Mutating a nanobody against a winged helix-turn-helix regulator

A phenylalanine projecting from a helix is the landmark of this site, on a winged helix-turn-helix transcriptional regulator from Bacteroidota. The binder is a nanobody of 118 residues. All structures and outcomes here are computed, with each predicted complex judged at its interface, and none is measured.

Target sequence: MRRDVFQAIADPTRRQILMSLTRERKPVNALADQFEMTRQAVSFHLKFLQECGVISEEQEGRERFCQLEADKLSDVADWIEPFRKL

Starting nanobody: QVQLQESGGGLVQAGGSLRLSCAASGYTSSIAITGWYRQAPGKEREFVAAITRGGDTLYADSVKGRFTISRDNAKNTVYLQMNSLKPEDTAVYYCAAFGYGPNAKDYWGQGTQVTVSS

Co-folded model of the target and the binder:
Amino acid sequence: MRRDVFQAIADPTRRQILMSLTRERKPVNALADQFEMTRQAVSFHLKFLQECGVISEEQEGRERFCQLEADKLSDVADWIEPFRKL
Amino acid sequence: QVQLQESGGGLVQAGGSLRLSCAASGYTSSIAITGWYRQAPGKEREFVAAITRGGDTLYADSVKGRFTISRDNAKNTVYLQMNSLKPEDTAVYYCAAFGYGPNAKDYWGQGTQVTVSS
């Protein structure tokens, strides 16, 4: 069963990871280097985000790339839209 | 420094349950995530479950629905409740802690044996 997409954005670290992917996909190692956390700690958050459906990973050669799945985040945007009119 | 001590392993029949404990001591405020890994003889160490300080959890697919990870912050202890055990769960179980900060480190316990007999 896939996790609720709102769980993806509940954690500040996961929000920062998602923001870093907005313009381009990134190697997993580059994400680990960007944050002051061990690779294993970053890998936890990436797996959590995959279970929410908001990122995916792709193997190219020896590198694993992480990319945003923006369609799932549209569900969050759609849910928020009525509140913007208040 | 952080020291991790596992306990609660043992011999159990298939279908049985065990509860593993991982007690952390030392500079525990640096720990972001605590989890469990396991290694059977001749196999690579594999992820089992992990929990953040805030209570978010992950599980390996092979243990989902059977294992539950939890934490007691007052005791600096993380637990793994293992239900419906199978012979393929037989392994040495290691507690691991993954840190924050510019000098973040991973810490590992010495392991506790779990043996599930058929």
């Amino acid at each position: 069963m896939r996790r609720d997409v709102f769980q993806a954005i509940a954690d500040p670290t996961r929000r920062q990871i998602l923001m870093s992917l907005t313009r381009e996909r990134k190697p997993v190692n580059a994400l680990a280097d960007q944050f002051e956390m061990t690779r294993q700690a970053v890998s936890f958050h990436l797996k959590f985000l995959q279970e929410c459906g908001v990122i995916s990973e792709e193997q190219e050669g020896r590198e694993r790339f992480c990319q945003l799945e923006a369609d799932k985040l549209s569900d969050v945007a759609d849910w928020i839209e009525p509140f913007r009119k208040l | 420094q952080v020291q991790l001590q596992e306990s609660g392993g043992g011999l159990v029949q298939a279908g049985g349950s065990l509860r593993l404990s991982c007690a952390a001591s030392g500079y525990t405020s640096s720990i972001a995530i605590t989890g469990w890994y396991r290694q059977a003889p001749g196999k690579e160490r594999e992820f089992v479950a992990a929990i953040t300080r805030g209570g978010d959890t992950l599980y390996a697919d092979s243990v989902k629905g059977r294992f539950t990870i939890s934490r007691d912050n007052a005791k600096n202890t993380v637990y793994l409740q293992m239900n419906s055990l199978k012979p393929e769960d037989t392994a040495v179980y290691y507690c691991a802690a993954f840190g924050y900060g510019p000098n973040a480190k991973d810490y590992w316990g010495q392991g506790t044996q779990v043996t599930v007999s058929s």

Numbering runs sequentially along each chain and follows no antibody scheme. The landmark is the target's F44, surrounded by the nanobody's I33 from CDR1 and A50, T52 and L58 from CDR2. CDR3 follows the target's E36–T38 loop and reaches its helical Q40 and A41. Each mutant is made from, and compared with, the working design, meaning the best so far.

1. With Y59R, F98Q and A104Q, predicted affinity is far lower than that of the starting design. In CDR3, F98 originally rests against the target's Q40 and A41, and A104 against its M37, while Y59 in CDR2 only grazes the target's E51. The mutant cannot be placed reliably, so its contacts are unknown. Putting polar amides into nonpolar contacts may be the cost, but no single mutation can be blamed.

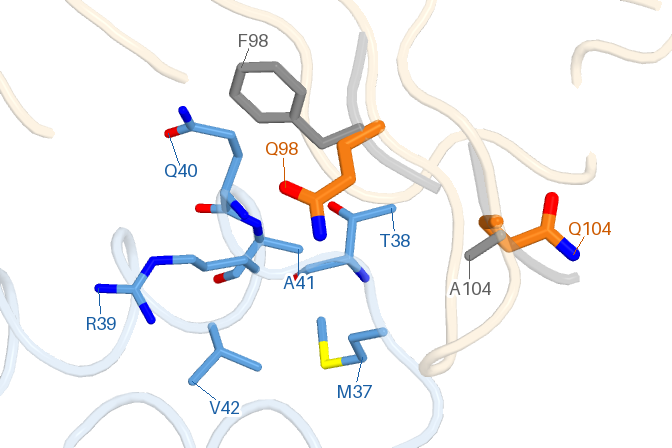
F98Q and A104Q, laid onto the earlier design's pose near the target's M37, Q40 and A41, with old side chains gray, new ones orange and target residues blue. The close-ups each come from a single predicted structure, whose polar contacts are dashed; the text follows the consensus of the predictions, so the two can differ.

2. The modelled grip of the K105E mutant loosens. Lysine and glutamate alike only brush the target's T38 from this CDR3 position, so the contacts do not explain why reversing the charge hurts here.

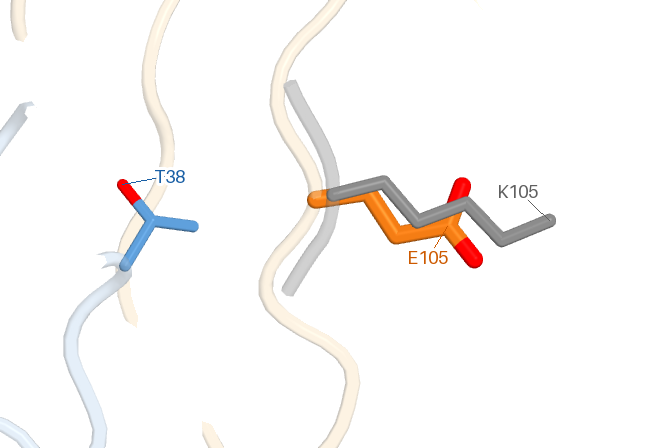
K105E beside the target's T38.

3. Compared with the working design, the nanobody carrying K105R shows essentially no change in predicted affinity. Arginine keeps the positive charge and the same marginal contact with the target's T38, as suits a conservative exchange at the rim of the interface. The starting sequence remains the working design.

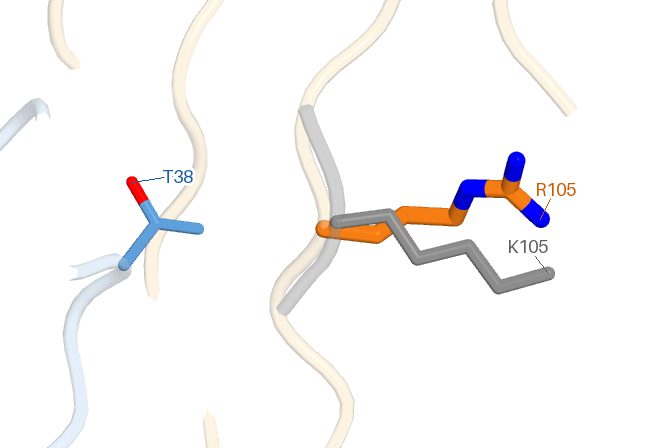
K105R next to the target's T38.

4. The computed outcome of I51L, D56A and L58W is a large loss of binding. All lie in CDR2. I51 hardly meets the target's F44, but D56 makes a salt bridge to its R14 and leans on F48, and L58 nestles among its F44, K47 and F48. No dependable pose emerges for the mutant. Alanine cannot keep the salt bridge and tryptophan may be too bulky, though these effects cannot be separated.

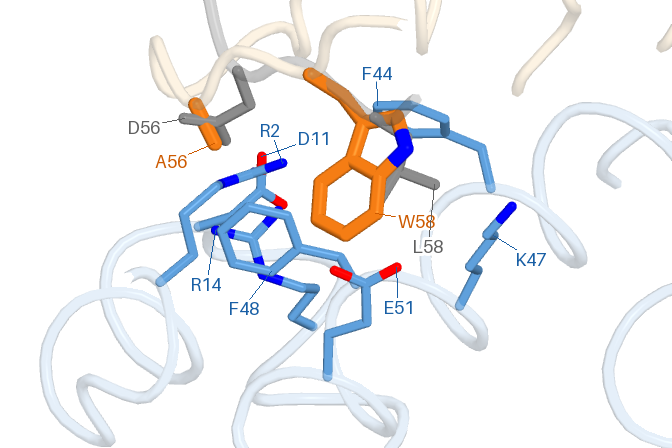
L58W and D56A with the target's R14, F44, K47 and F48.

5. For predicted binding, L58V is detrimental. Valine still reaches the target's F44, K47 and F48, but elsewhere the nanobody's F98 loses its contact with A41 and its D106 stops packing against Q40. The framework's K64 also comes close to the target's K47, a like charge. The shorter side chain probably lets the whole nanobody sit a little differently.

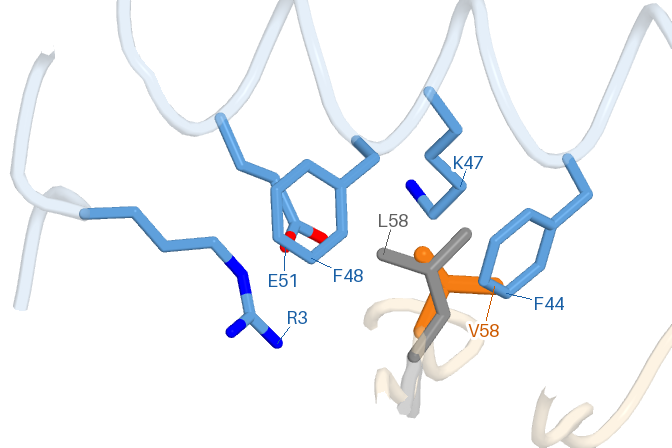
L58V among the target's F44, K47 and F48.

6. Together, A32F, F98E and A104I push predicted binding sharply downward. A32 in CDR1 has no lasting target contact to begin with, whereas F98 covers the target's Q40 and A41, and A104 touches its M37. The mutant's position on the target is uncertain. A carboxylate is a poor substitute for a ring lying on alanine, but either of the other, bulkier replacements could contribute.

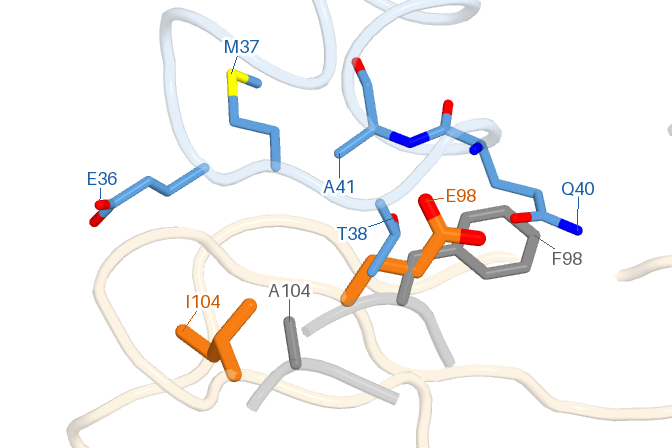
F98E and A104I near the target's M37, Q40 and A41.

7. The D56G mutant's predicted affinity is far lower than that of the working design, and it finds no convincing pose. Glycine removes the salt bridge to the target's R14 and the side-chain contact with F48, and may make CDR2 more flexible. It also removes a like-charge approach to the target's D11, but that relief apparently counts for much less than what aspartate provides.

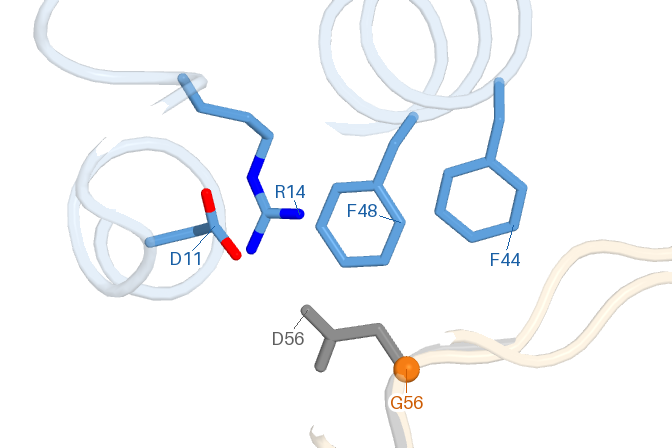
D56G, laid onto the earlier design's pose, with the target's D11, R14 and F48.

8. The modelled grip of the G101T mutant loosens greatly. In the working design, G101 of CDR3 makes a backbone-to-backbone hydrogen bond with the target's E36, and with threonine there is no trustworthy pose to inspect. Threonine has the backbone groups for that bond, so its branched side chain probably either crowds the target or prevents the required loop shape.

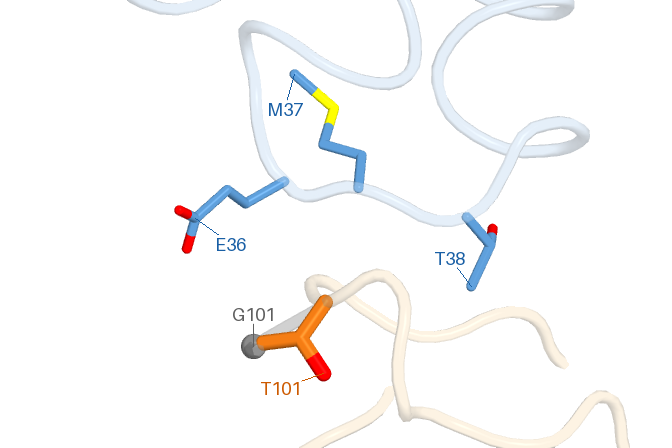
G101T by the target's E36, M37 and T38.

9. Relative to the working design, the nanobody carrying L58V, Y100D and A104G shows a large predicted loss of affinity, and its placement is unresolved. L58V, already costly alone, shortens the side chain facing the target's F44, K47 and F48. The other mutations take away the ring and methyl group that touch the target's M37, and put an acid near its E36. Any of these could matter.

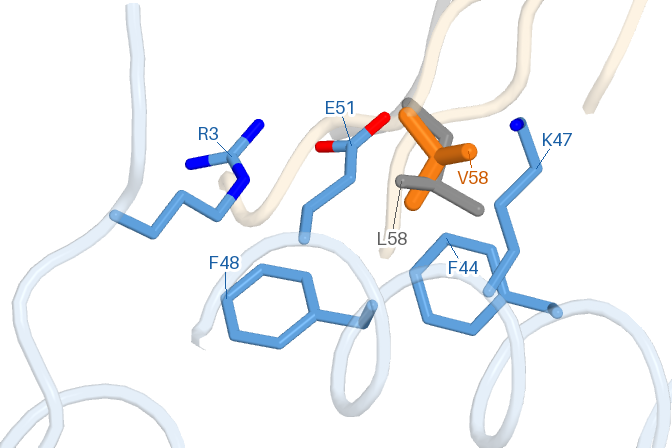
L58V facing the target's F44, K47 and F48.

10. The computed outcome of Y100R, N103G and K105E is a gain in binding, and this mutant becomes the working design. Where tyrosine lay against the target's M37, arginine only skims E36 and M37. Position 103 has no persistent contact before or after, and 105 still just brushes the target's T38. These contacts do not account for the gain. A positive charge near the target's E36, or a more pliable CDR3, might help, but neither is tested alone. K105E was unfavorable by itself, so either its companions outweigh it or its effect depends on them.

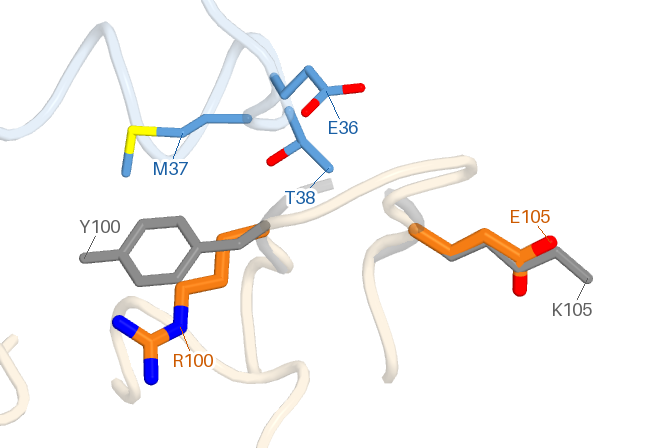
Y100R and K105E along the target's E36, M37 and T38.

11. For predicted binding, G99F is strongly detrimental. Glycine's backbone hydrogen bond to the backbone of the target's T38 disappears, and the new ring only grazes M37, T38 and A41. The nanobody's P102 and A104 also lose their packing against the target's E36 and M37. New hydrogen bonds, from the nanobody's Y37 to Q40 and its R100 to T13, do not compensate. The ring probably keeps CDR3 from lying close along the target's loop.

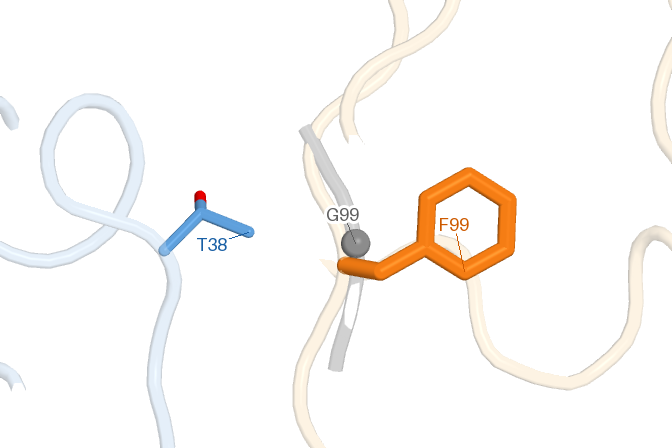
G99F at the target's T38.

12. L58V, now in the working design with R100, G103 and E105, pushes predicted binding steeply downward. Valine again touches the target's F44, K47 and F48, and again the losses appear in CDR3: G99 gives up its backbone bond to T38, and P102 and A104 their packing against E36 and M37. The nanobody's R100 gains a hydrogen bond to the target's T13. In both backgrounds, leucine seems to set the seating on which distant contacts depend.

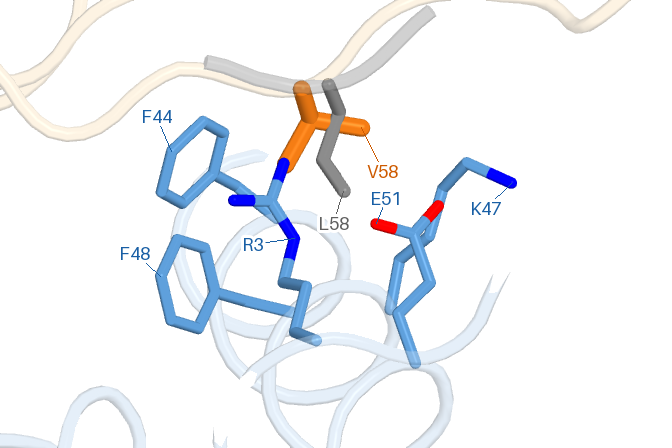
L58V against the target's F44, K47 and F48.

13. The T52S mutant's predicted affinity is higher, and it becomes the working design. Serine, one methyl group smaller, keeps this CDR2 position against the target's F44. The nanobody's R100 now lies on the target's M37 and hydrogen-bonds to T13, while its K64 loses a salt bridge to E51, and P102 and A104 ease away from E36 and M37. Removing the methyl may allow a better fit around F44. The T13 bond cannot be the whole explanation, since it also appears in mutants 11 and 12. Unlike those, this one keeps G99 bonded to the target's T38.

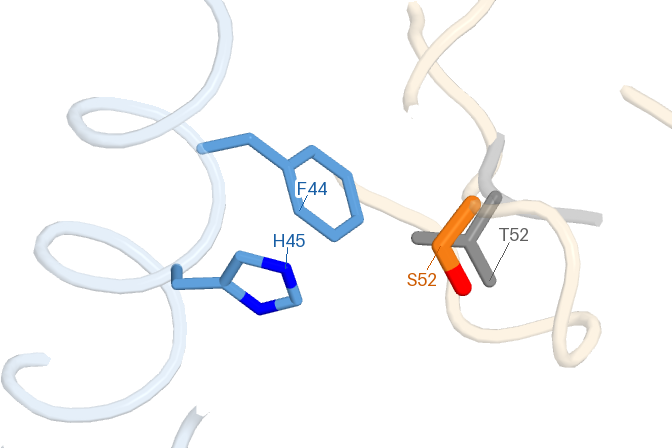
T52S beside the target's F44 and H45.

14. With F98Y, P102R and A104R, the modelled grip loosens markedly. Tyrosine keeps phenylalanine's contacts with the target's Q40 and A41, and R102 loses proline's faint touch on E36. R104 goes well beyond alanine's glancing contacts, lying along the target's E36, M37 and T38 and hydrogen-bonding to the M37 backbone. The added contacts leave the loss unexplained. The extra hydroxyl at 98, or a CDR3 no longer braced by proline, could be responsible.

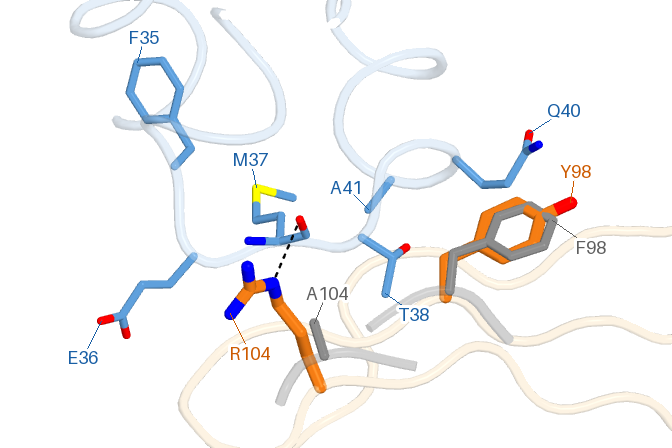
A104R and F98Y with the target's E36, M37, T38, Q40 and A41.

15. Against the working design, the nanobody carrying L58Q, F98L and D106H shows a large predicted loss of affinity, with no credible pose. Glutamine brings a polar group to the target's F44, K47 and F48, and leucine replaces the ring on its Q40 and A41. Histidine displaces a CDR3 aspartate that hydrogen-bonds to the target's T38 and sits against T38 and Q40. Both ends of the interface are altered, so the cost cannot be apportioned.

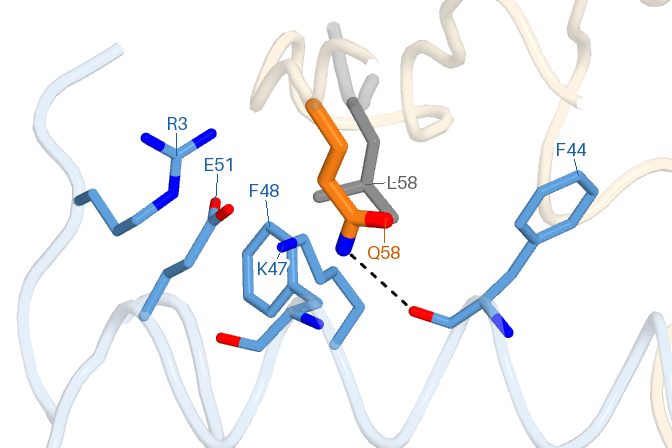
L58Q near the target's F44, K47 and F48.

16. The computed outcome of F98M is a large loss of binding. Methionine still contacts the target's Q40 and A41, the nanobody's K64 regains its salt bridge to E51, and its R100 settles against T13. Nothing in those contacts explains the drop. Presumably a flexible chain fills this spot less well than a flat, rigid phenyl ring, even though both are hydrophobic.

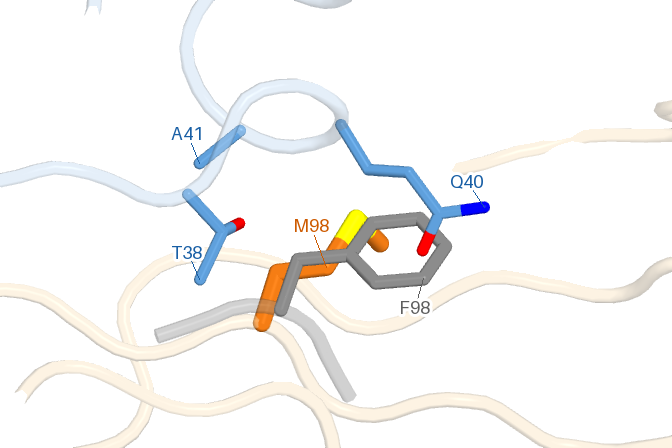
F98M over the target's Q40 and A41.

The best design overall is mutant 13, carrying T52S, Y100R, N103G and K105E. Its interface is modelled with confidence, and its predicted binding is far better than that of the start.

Final nanobody: QVQLQESGGGLVQAGGSLRLSCAASGYTSSIAITGWYRQAPGKEREFVAAISRGGDTLYADSVKGRFTISRDNAKNTVYLQMNSLKPEDTAVYYCAAFGRGPGAEDYWGQGTQVTVSS

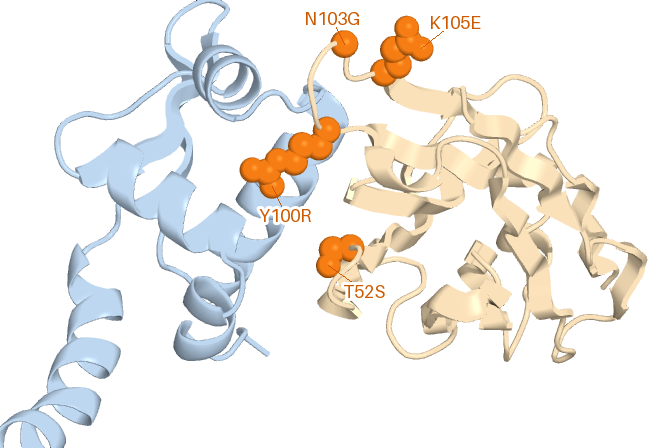
The final complex, with the target pale blue, the nanobody pale orange and the side chains that differ from the start as orange spheres.

The predictions favor a close fit around the target's F44, supplied by the nanobody's I33, A50, a small serine at 52 and leucine at 58, which also spans the target's K47 and F48. They favor aspartate at 56, paired with the target's R14 despite the nearby D11. In CDR3 they favor phenylalanine at 98 over the target's Q40 and A41, and glycines at 99 and 101 for backbone pairing with its T38 and E36. The nanobody's R100, reaching T13 and M37, and its D106, bonded to T38, belong to the preferred interface, though neither position is tested alone.

The changes to avoid, by these predictions, are shortening L58, stripping the side chain from D56, trading the F98 ring for a flexible chain, and adding bulk at G99 or G101. Keeping or adding contacts is not enough on this surface, where the fit of CDR2 and the close backbone approach of CDR3 appear to depend on each other.